Engineer: The target is a DUF1311 domain-containing protein from Burkholderiaceae, possibly just one domain of it: MRTAIGLLGLLTAHAALADDQSSYDDCMLAGLRDARSEVASNYIQRSCYALYRNGELLLPRERAYHECILQNMPGAREPSAISRIAQICSRRGQM

The starting design is a 91-residue minibinder: MISAKEIAEKIREKLREKYGDVELVHYDGLLPPREEAVYPEGIAPFMANFEYDENGKKKVLVAQVFYKNNVVYVYDDNGLALVLKLSEVLQ

Structure prediction before any mutation:
């Protein structure tokens, strides 16, 4: 009998850290390559972690928020732009 | 236990001392004790964004909260503008 779904849930939390480490690293490299400020860098890193180290725990709207951040935050420099991007992405995630 | 919104509002109250009327426009992140379990050291677990008026021009502040270090870093268009002690913010 396959009861792996429950075990995979717990194991994928640990295995997601191991299996998703490569995806997390790729996300970090891709995003941080274009980070133009400490604030933007922080948003990018949190989103990489949420998607690739914690992804099975995300609601669809939380995933959409983080994907939006990763698509749009690289290259942003000014706090006004960064804040606006975060607000737009939050609406797409719809709290 | 303090909520995410309450943390952001207490930061806003402290920012009013220097910047006048300040509006909270966004906040995002994790609350203790979970921030150490989720994010690598050096990444702020909680961030809040604010707007204020300076001579008719809308300006933005971004706060980064580090619970472990008891510090809030506040950035404006010129970079790091203010450093607050988190314990004093949360009083």
């Amino acid at each position: 009998m396959r009861t792996a779904i429950g075990l995979l849930g717990l194991l994928t939390a640990h295995a997601a850290l191991a299996d998703d480490q490569s995806s997390y690293d790729d996300c970090m490299l891709a995003g941080l390559r274009d980070a133009r400020s400490e604030v933007a860098s922080n948003y990018i890193q949190r989103s990489c972690y949420a998607l690739y180290r914690n992804g099975e725990l995300l609601l669809p709207r939380e995933r959409a928020y983080h994907e939006c951040i990763l698509q749009n935050m690289p290259g942003a420099r000014e706090p006004s732009a960064i804040s606006r991007i975060a607000q737009i992405c939050s609406r797409r995630g719809q709290m | 236990m303090i909520s995410a919104k309450e943390i952001a509002e207490k930061i806003r109250e402290k920012l009013r001392e220097k910047y006048g009327d300040v509006e909270l426009v966004h906040y995002d992140g994790l609350l203790p004790p979970r921030e150490e379990a989720v994010y690598p050291e050096g990444i702020a677990p909680f961030m809040a964004n604010f707007e204020y008026d300076e001579n008719g021009k809308k300006k933005v502040l971004v706060a980064q909260v580090f619970y472990k270090n008891n510090v809030v870093y506040v950035y404006d268009d010129n970079g790091l503008a203010l450093v607050l002690k988190l314990s004093e913010v949360l009083q």

How does it sit?

Analyst: Every structure and outcome here is computed, with none measured in an assay. The binder lays its strands and a loop across the target's helices. Binder Asp28, Ile43, Ala44 and Met47 gather around target Asn42 and Arg46, while binder Val25, His26, Asn49 and Val60 follow the target stretch from Pro79 to Gln87.

Engineer: With that as the reference, take binder Val60, which rests against target Pro79 and Ser80. Is Val60 to Glu an improvement?

Analyst: No, a large predicted regression. Glu keeps only Ser80, and binder Asn49 loses its hydrogen bond to target Ser83. A charged group probably suits the nonpolar proline ring poorly.

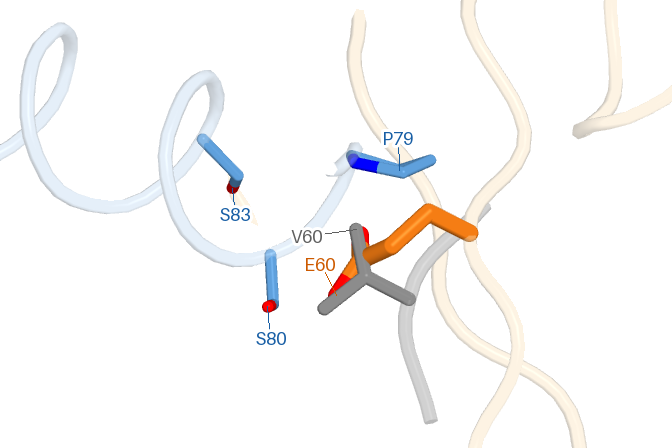
Binder Val60 to Glu near target Pro79, Ser80 and Ser83, with the old side chain gray, the new one orange and target residues blue. Only one of the repeated predictions is pictured each time, with dashes for its possible hydrogen bonds; the text counts only contacts that most of the models share.

Engineer: Binder Val38 grazes target Tyr49, Tyr39 lies against target Arg46 and Tyr49, and Tyr75 covers target Glu38 and Val39. Estimate the effect of Val38 to Ile, Tyr39 to Asp and Tyr75 to Leu.

Analyst: They likely impair binding. Ile38 brushes target Arg46, while Asp39 and Leu75 find no lasting contact. Losing the broad aromatic surfaces may be the cost, though neither substitution is isolated.

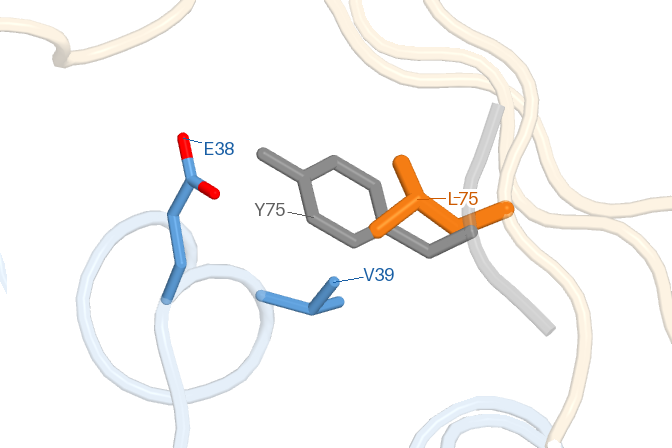
Binder Tyr75 to Leu beside target Glu38 and Val39.

Engineer: Binder Asn49 hydrogen-bonds to target Tyr43 and Ser83. Does Asn49 to Asp make a better binder?

Analyst: No, a worse one in prediction. Both bonds survive, so the contacts don't explain it. A charge may be harder to bury here than a neutral amide.

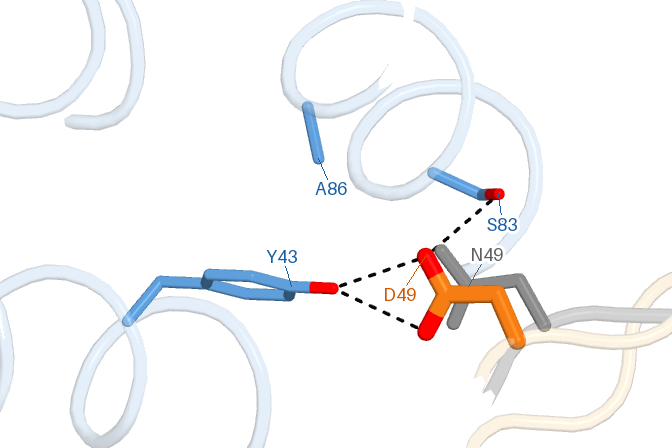
Binder Asn49 to Asp among target Tyr43, Ser83 and Ala86.

Engineer: If Val60 to Tyr went in, replacing the valine against target Pro79 and Ser80, would the complex be more or less stable?

Analyst: Less stable, the prediction says. Tyr reaches target Ser80 and Ser83 but leaves Pro79. Compact valine seems to fit better.

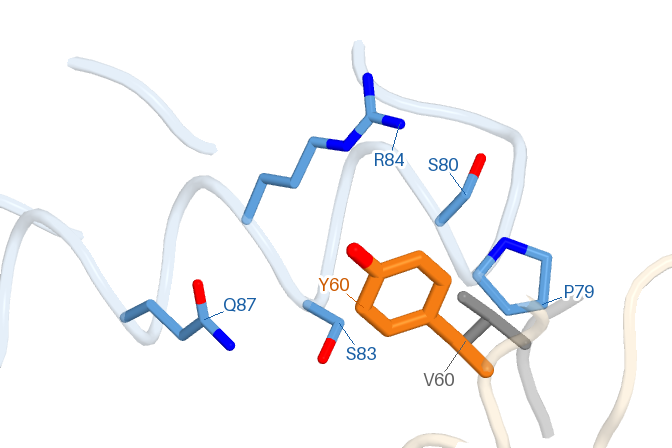
Binder Val60 to Tyr near target Pro79, Ser80 and Ser83.

Engineer: Combine Val60 to Tyr with Asn49 to Gln, at the link to target Tyr43 and Ser83, and Asp76 to Glu, at the edge of target Pro79. Is that an improvement?

Analyst: No, a large predicted regression. Gln49 keeps the hydrogen bonds and Tyr60 now touches Pro79, but Glu76 has no steady partner and binder Ala44 loses its backbone bond to target Asn42. The longer side chains may together shift the binder.

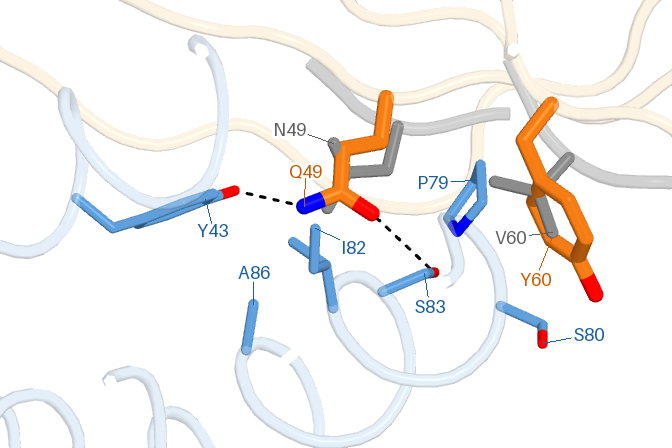
Binder Asn49 to Gln and Val60 to Tyr near target Tyr43, Pro79 and Ser83.

Engineer: Binder Asp28 forms a salt bridge with target Arg46 and hydrogen bonds with Arg46 and Tyr65. Met47 nestles against target Asn42, Tyr43 and Arg46, and Tyr75 against Glu38 and Val39. What do you estimate for Asp28 to Glu, Met47 to Trp and Tyr75 to Ser?

Analyst: They likely impair binding severely, and the mutant cannot be placed reliably on the target. Altered reach, central crowding or the lost ring could each contribute.

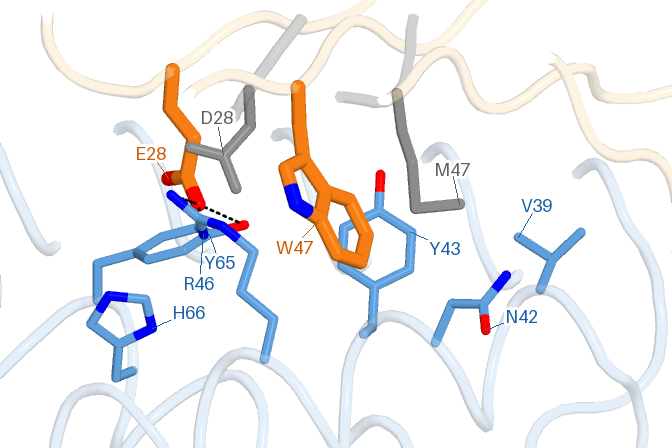
Binder Asp28 to Glu and Met47 to Trp around target Asn42, Tyr43, Arg46 and Tyr65.

Engineer: Binder His26 leans on target Ala86 and Gln87, Glu51 grazes Gln87, and Gln64 skims target Glu38, Val39 and Asn42. Do His26 to Phe, Glu51 to Met and Gln64 to Glu make a better binder?

Analyst: No, a far worse one is predicted, with no dependable binding arrangement. Glu64 might repel target Glu38, but the effects can't be separated.

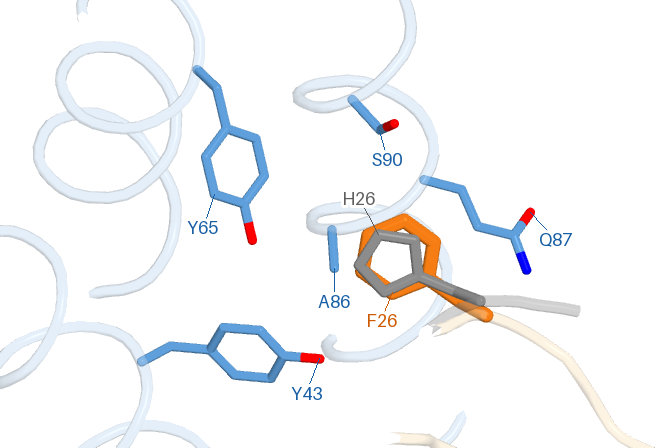
Binder His26 to Phe near target Tyr65, Ala86 and Gln87.

Engineer: With only Glu51 to Phe, at that light contact with target Gln87, is the complex more or less stable?

Analyst: Less stable, as computed. Phe finds no consistent partner. Target Arg84 is nearby, so this polar edge may prefer an acid.

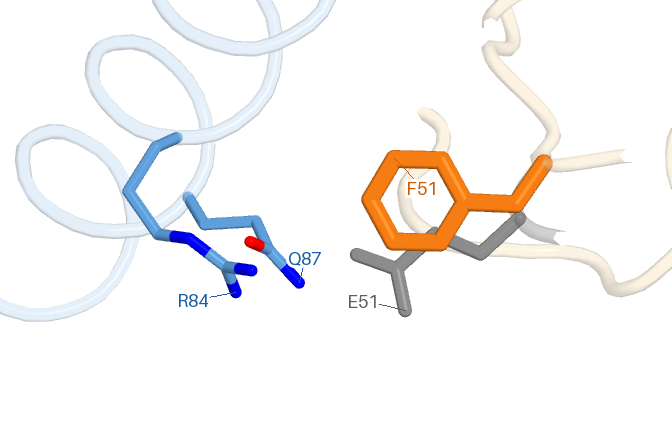
Binder Glu51 to Phe near target Arg84 and Gln87.

Engineer: Is Asp28 to Pro an improvement, at the position bonded to target Arg46 and Tyr65?

Analyst: No, a predicted regression. Pro only brushes Arg46, and binder Met47 also loses touch with that arginine. Proline has neither a carboxylate nor a backbone NH, which probably explains the loss.

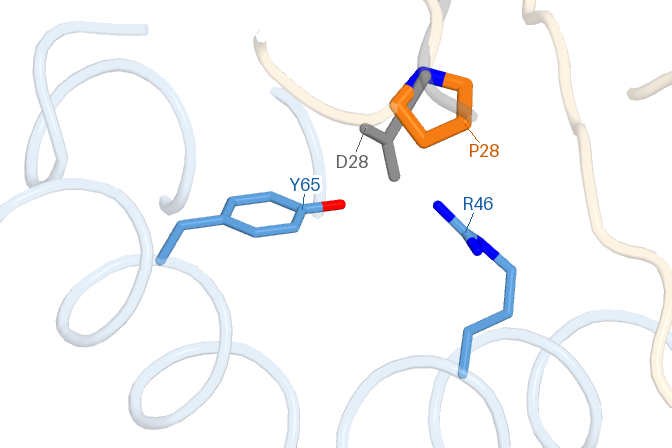
Binder Asp28 to Pro beside target Arg46 and Tyr65.

Engineer: In the binder's loop, Val38 grazes target Tyr49, Ile43 lies against target Gln45 and Arg46, and Ala44's backbone bonds to target Asn42. Estimate Val38 to Gln, Ile43 to Val and Ala44 to Pro.

Analyst: They likely maintain binding, and the reference stays. Gln38 and Val43 keep the same partners. Pro44 sits against Asn42 and makes a backbone bond to Arg46, apparently preserving the loop's hold.

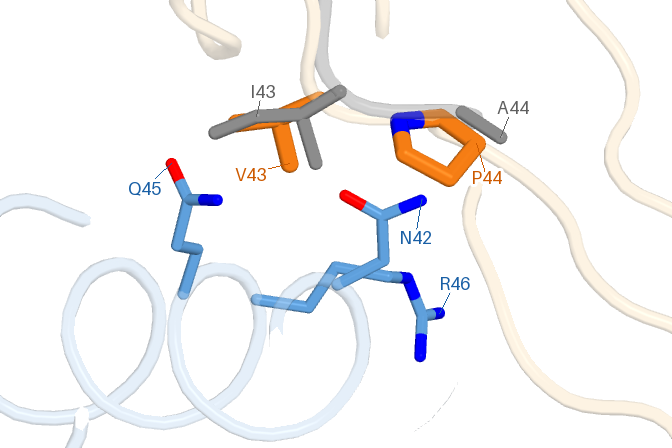
Binder Ile43 to Val and Ala44 to Pro near target Asn42, Gln45 and Arg46.

Engineer: Binder Gly29, on the first strand, just reaches target Arg46. Does Gly29 to Pro make a better binder?

Analyst: Yes, it is predicted to, and this mutant becomes the reference. The contact stays light and binder Tyr39 leaves Arg46, so contacts don't explain the gain. Proline may stiffen the backbone beside Asp28 in a useful shape.

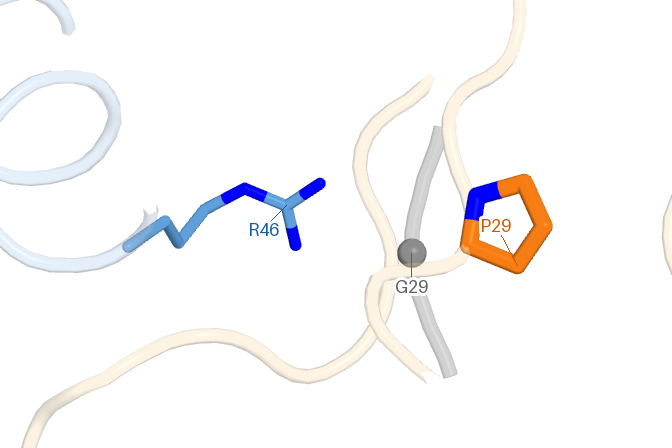
Binder Gly29 to Pro beside target Arg46.

Engineer: Binder Asn49 still bonds to target Tyr43 and Ser83, Gln64 now rests on target Asn42, and Tyr75 covers target Glu38 and Val39. With Asn49 to Ser, Gln64 to Glu and Tyr75 to Val, is the complex more or less stable?

Analyst: Much less stable, by prediction. Glu64 hydrogen-bonds to Asn42, but Ser49 loses Tyr43 and Val75 loses Glu38. The shorter side chains probably cannot span their sites, though blame can't be apportioned.

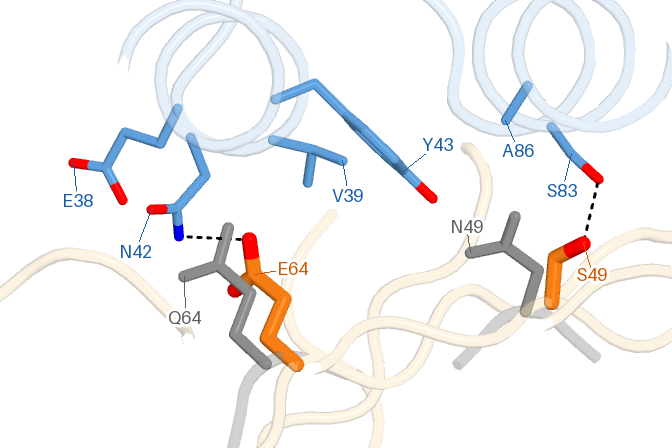
Binder Gln64 to Glu and Asn49 to Ser near target Asn42, Tyr43 and Ser83.

Engineer: Binder Pro45 bonds to target Arg46 through its backbone. Is Pro45 to Asp an improvement?

Analyst: No, predicted binding is neither better nor worse, so Pro45 stays. Asp keeps that bond, which needs no particular side chain, and adds no salt bridge.

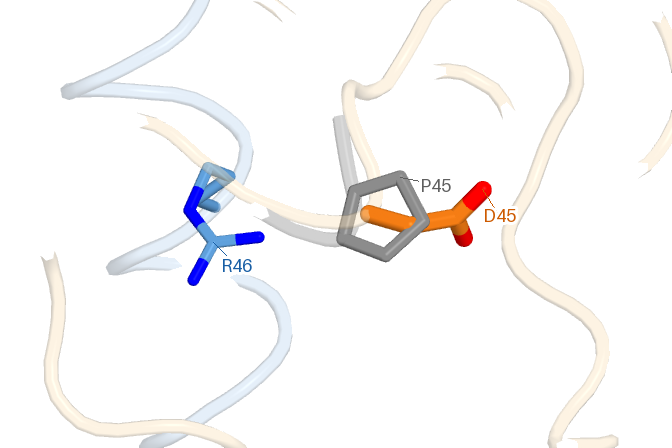
Binder Pro45 to Asp beside target Arg46.

Engineer: Estimate Pro45 to Asp together with Val60 to Ala and Asp76 to Val. Val60 lies against target Pro79 and Ser80, and Asp76 skims Pro79.

Analyst: They likely impair binding greatly, although all three keep their partners. Since Asp45 alone is neutral, suspicion falls on the others. Ala may fill its site too thinly, or Val76 may disturb its loop.

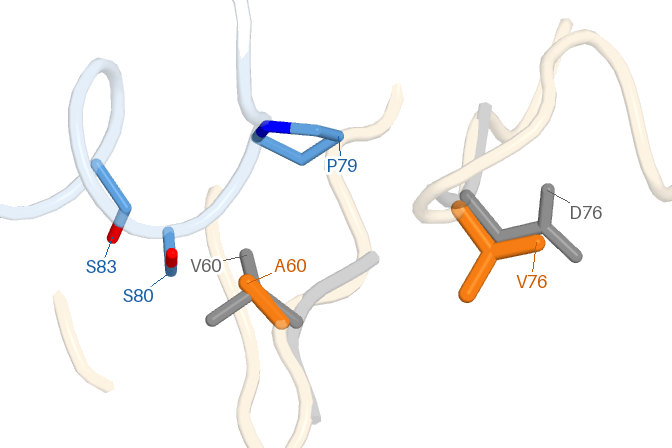
Binder Val60 to Ala and Asp76 to Val near target Pro79, Ser80 and Ser83.

Engineer: In the reference, binder Ala44 makes backbone hydrogen bonds to target Asn42 and Arg46. Does Ala44 to Ile make a better binder?

Analyst: No, a far worse one in prediction. Ile presses against target Arg46 and Tyr49, but both bonds disappear. Its branched bulk probably pushes the loop out of place.

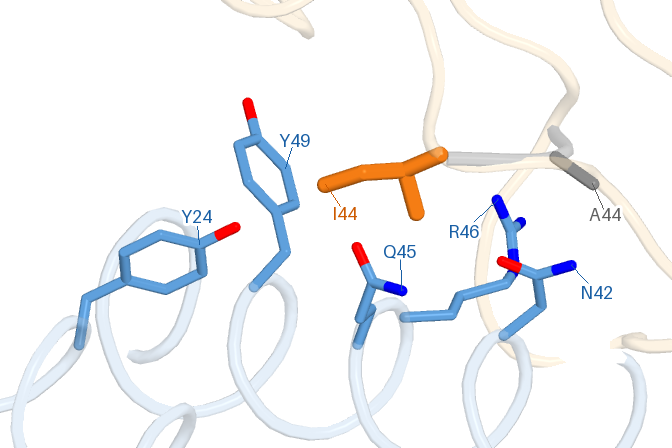
Binder Ala44 to Ile among target Asn42, Arg46 and Tyr49.

Engineer: Binder His26 meets target Ala86 and Gln87, Asp28 holds target Arg46 and Tyr65, and Val62 touches target Val39. Would His26 to Arg, Asp28 to Phe and Val62 to Tyr make the complex more or less stable?

Analyst: Much less stable, as modelled, with no trustworthy placement. Phe cannot form the salt bridge, and all three add bulk, so several causes are plausible.

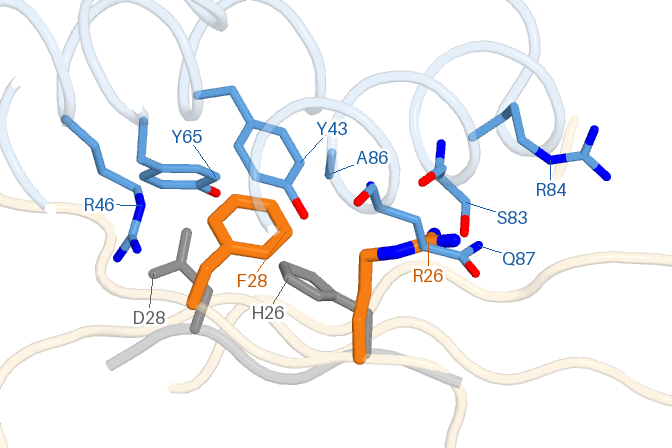
Binder Asp28 to Phe and His26 to Arg, laid onto the earlier design's pose near target Arg46, Tyr65 and Gln87.

Engineer: Binder Lys10, in the helix, and Tyr67, in a loop, have no regular target contact, while Phe46 grazes target Arg46. Are Lys10 to Arg, Phe46 to Leu and Tyr67 to Phe an improvement?

Analyst: Yes, a predicted improvement, and all three enter the reference. Their own contacts hardly change. Binder Pro32 gains a backbone bond to target Asn54, while Pro45 loses its bond to Arg46. The benefit may come through the binder's fold, and no single substitution can take the credit.

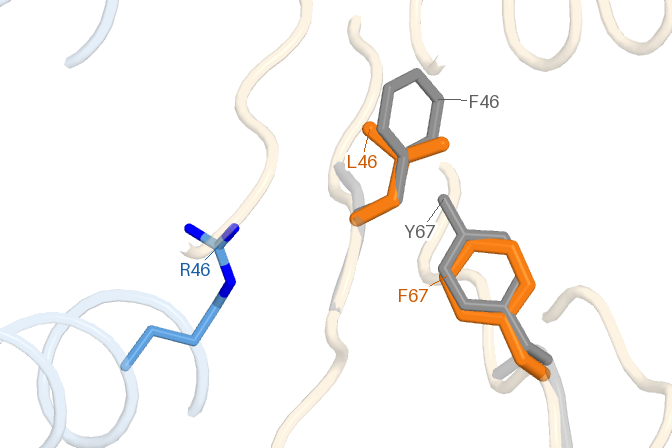
Binder Phe46 to Leu and Tyr67 to Phe, with target Arg46.

Engineer: Estimate Ala44 to Glu, where the backbone again bonds to target Asn42 and Arg46.

Analyst: It likely impairs binding severely. Glu only brushes Arg46, without a salt bridge. Both bonds vanish, as does binder Gly42's backbone bond to Asn42. With Ile also poor and Pro tolerated, this position seems to need compactness.

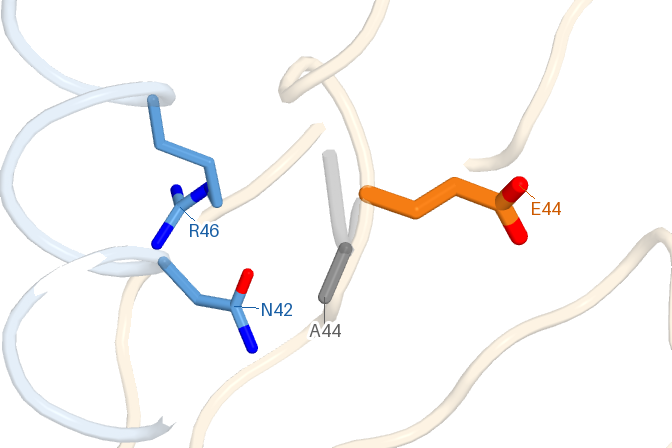
Binder Ala44 to Glu beside target Asn42 and Arg46.

Engineer: Binder Phe66, on the third strand, lightly touches target Asn42. Does Phe66 to Trp make a better binder?

Analyst: No, a worse one is expected. Trp touches Asn42 just as lightly, and despite new contacts elsewhere, binder Val60 slips off target Pro79. The larger ring may nudge the sheet.

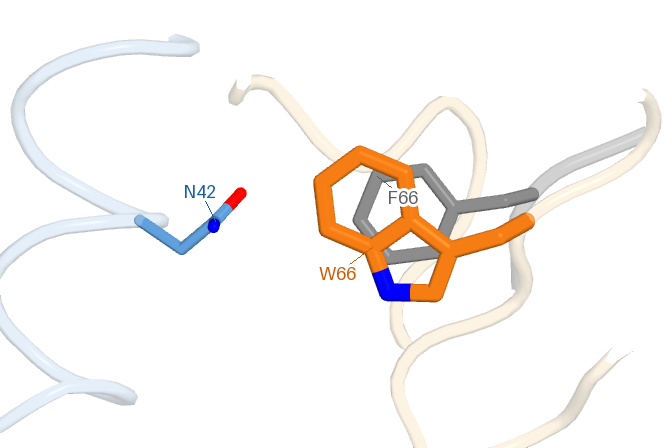
Binder Phe66 to Trp near target Asn42.

Engineer: Which design is best overall?

Analyst: The one carrying Gly29 to Pro, Lys10 to Arg, Phe46 to Leu and Tyr67 to Phe. It has a confidently modelled interface and is predicted to bind far better than the start: MISAKEIAERIREKLREKYGDVELVHYDPLLPPREEAVYPEGIAPLMANFEYDENGKKKVLVAQVFFKNNVVYVYDDNGLALVLKLSEVLQ

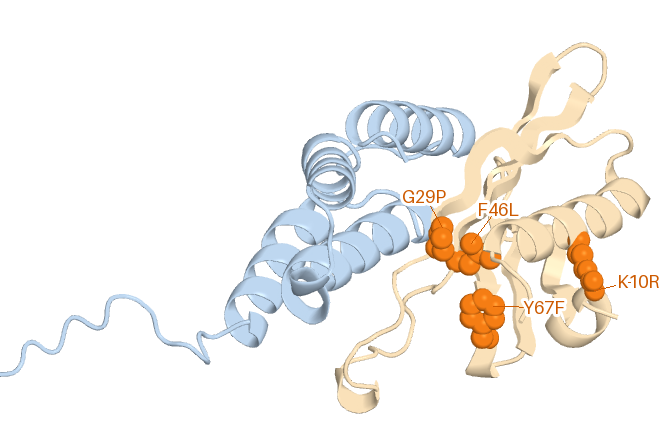
The final complex, with the target pale blue, the binder pale orange and side chains that differ from the start as orange spheres.

Engineer: What does this target want from a binder?

Analyst: The predictions favor an interface centered on target Arg46 and Asn42. Binder Asp28 supplies the acid for Arg46, Met47 lies alongside, and a compact residue at 44 lets the loop's backbone bond closely. They favor neutral Asn49 bridging target Tyr43 and Ser83, and a modest nonpolar side chain, Val60, against target Pro79. Binder Tyr75 over target Glu38 and Val39, and His26 by target Ala86 and Gln87, look worth keeping, though they change only in combinations.

They disfavor bulk at binder positions 44, 60 and 66, an acid at 44, 49 or 60, a nonpolar ring at 51, and losing Asp28. The predicted gains come from substitutions with little direct contact, including proline at 29, which suggests keeping the contacting residues and refining the structure that holds them.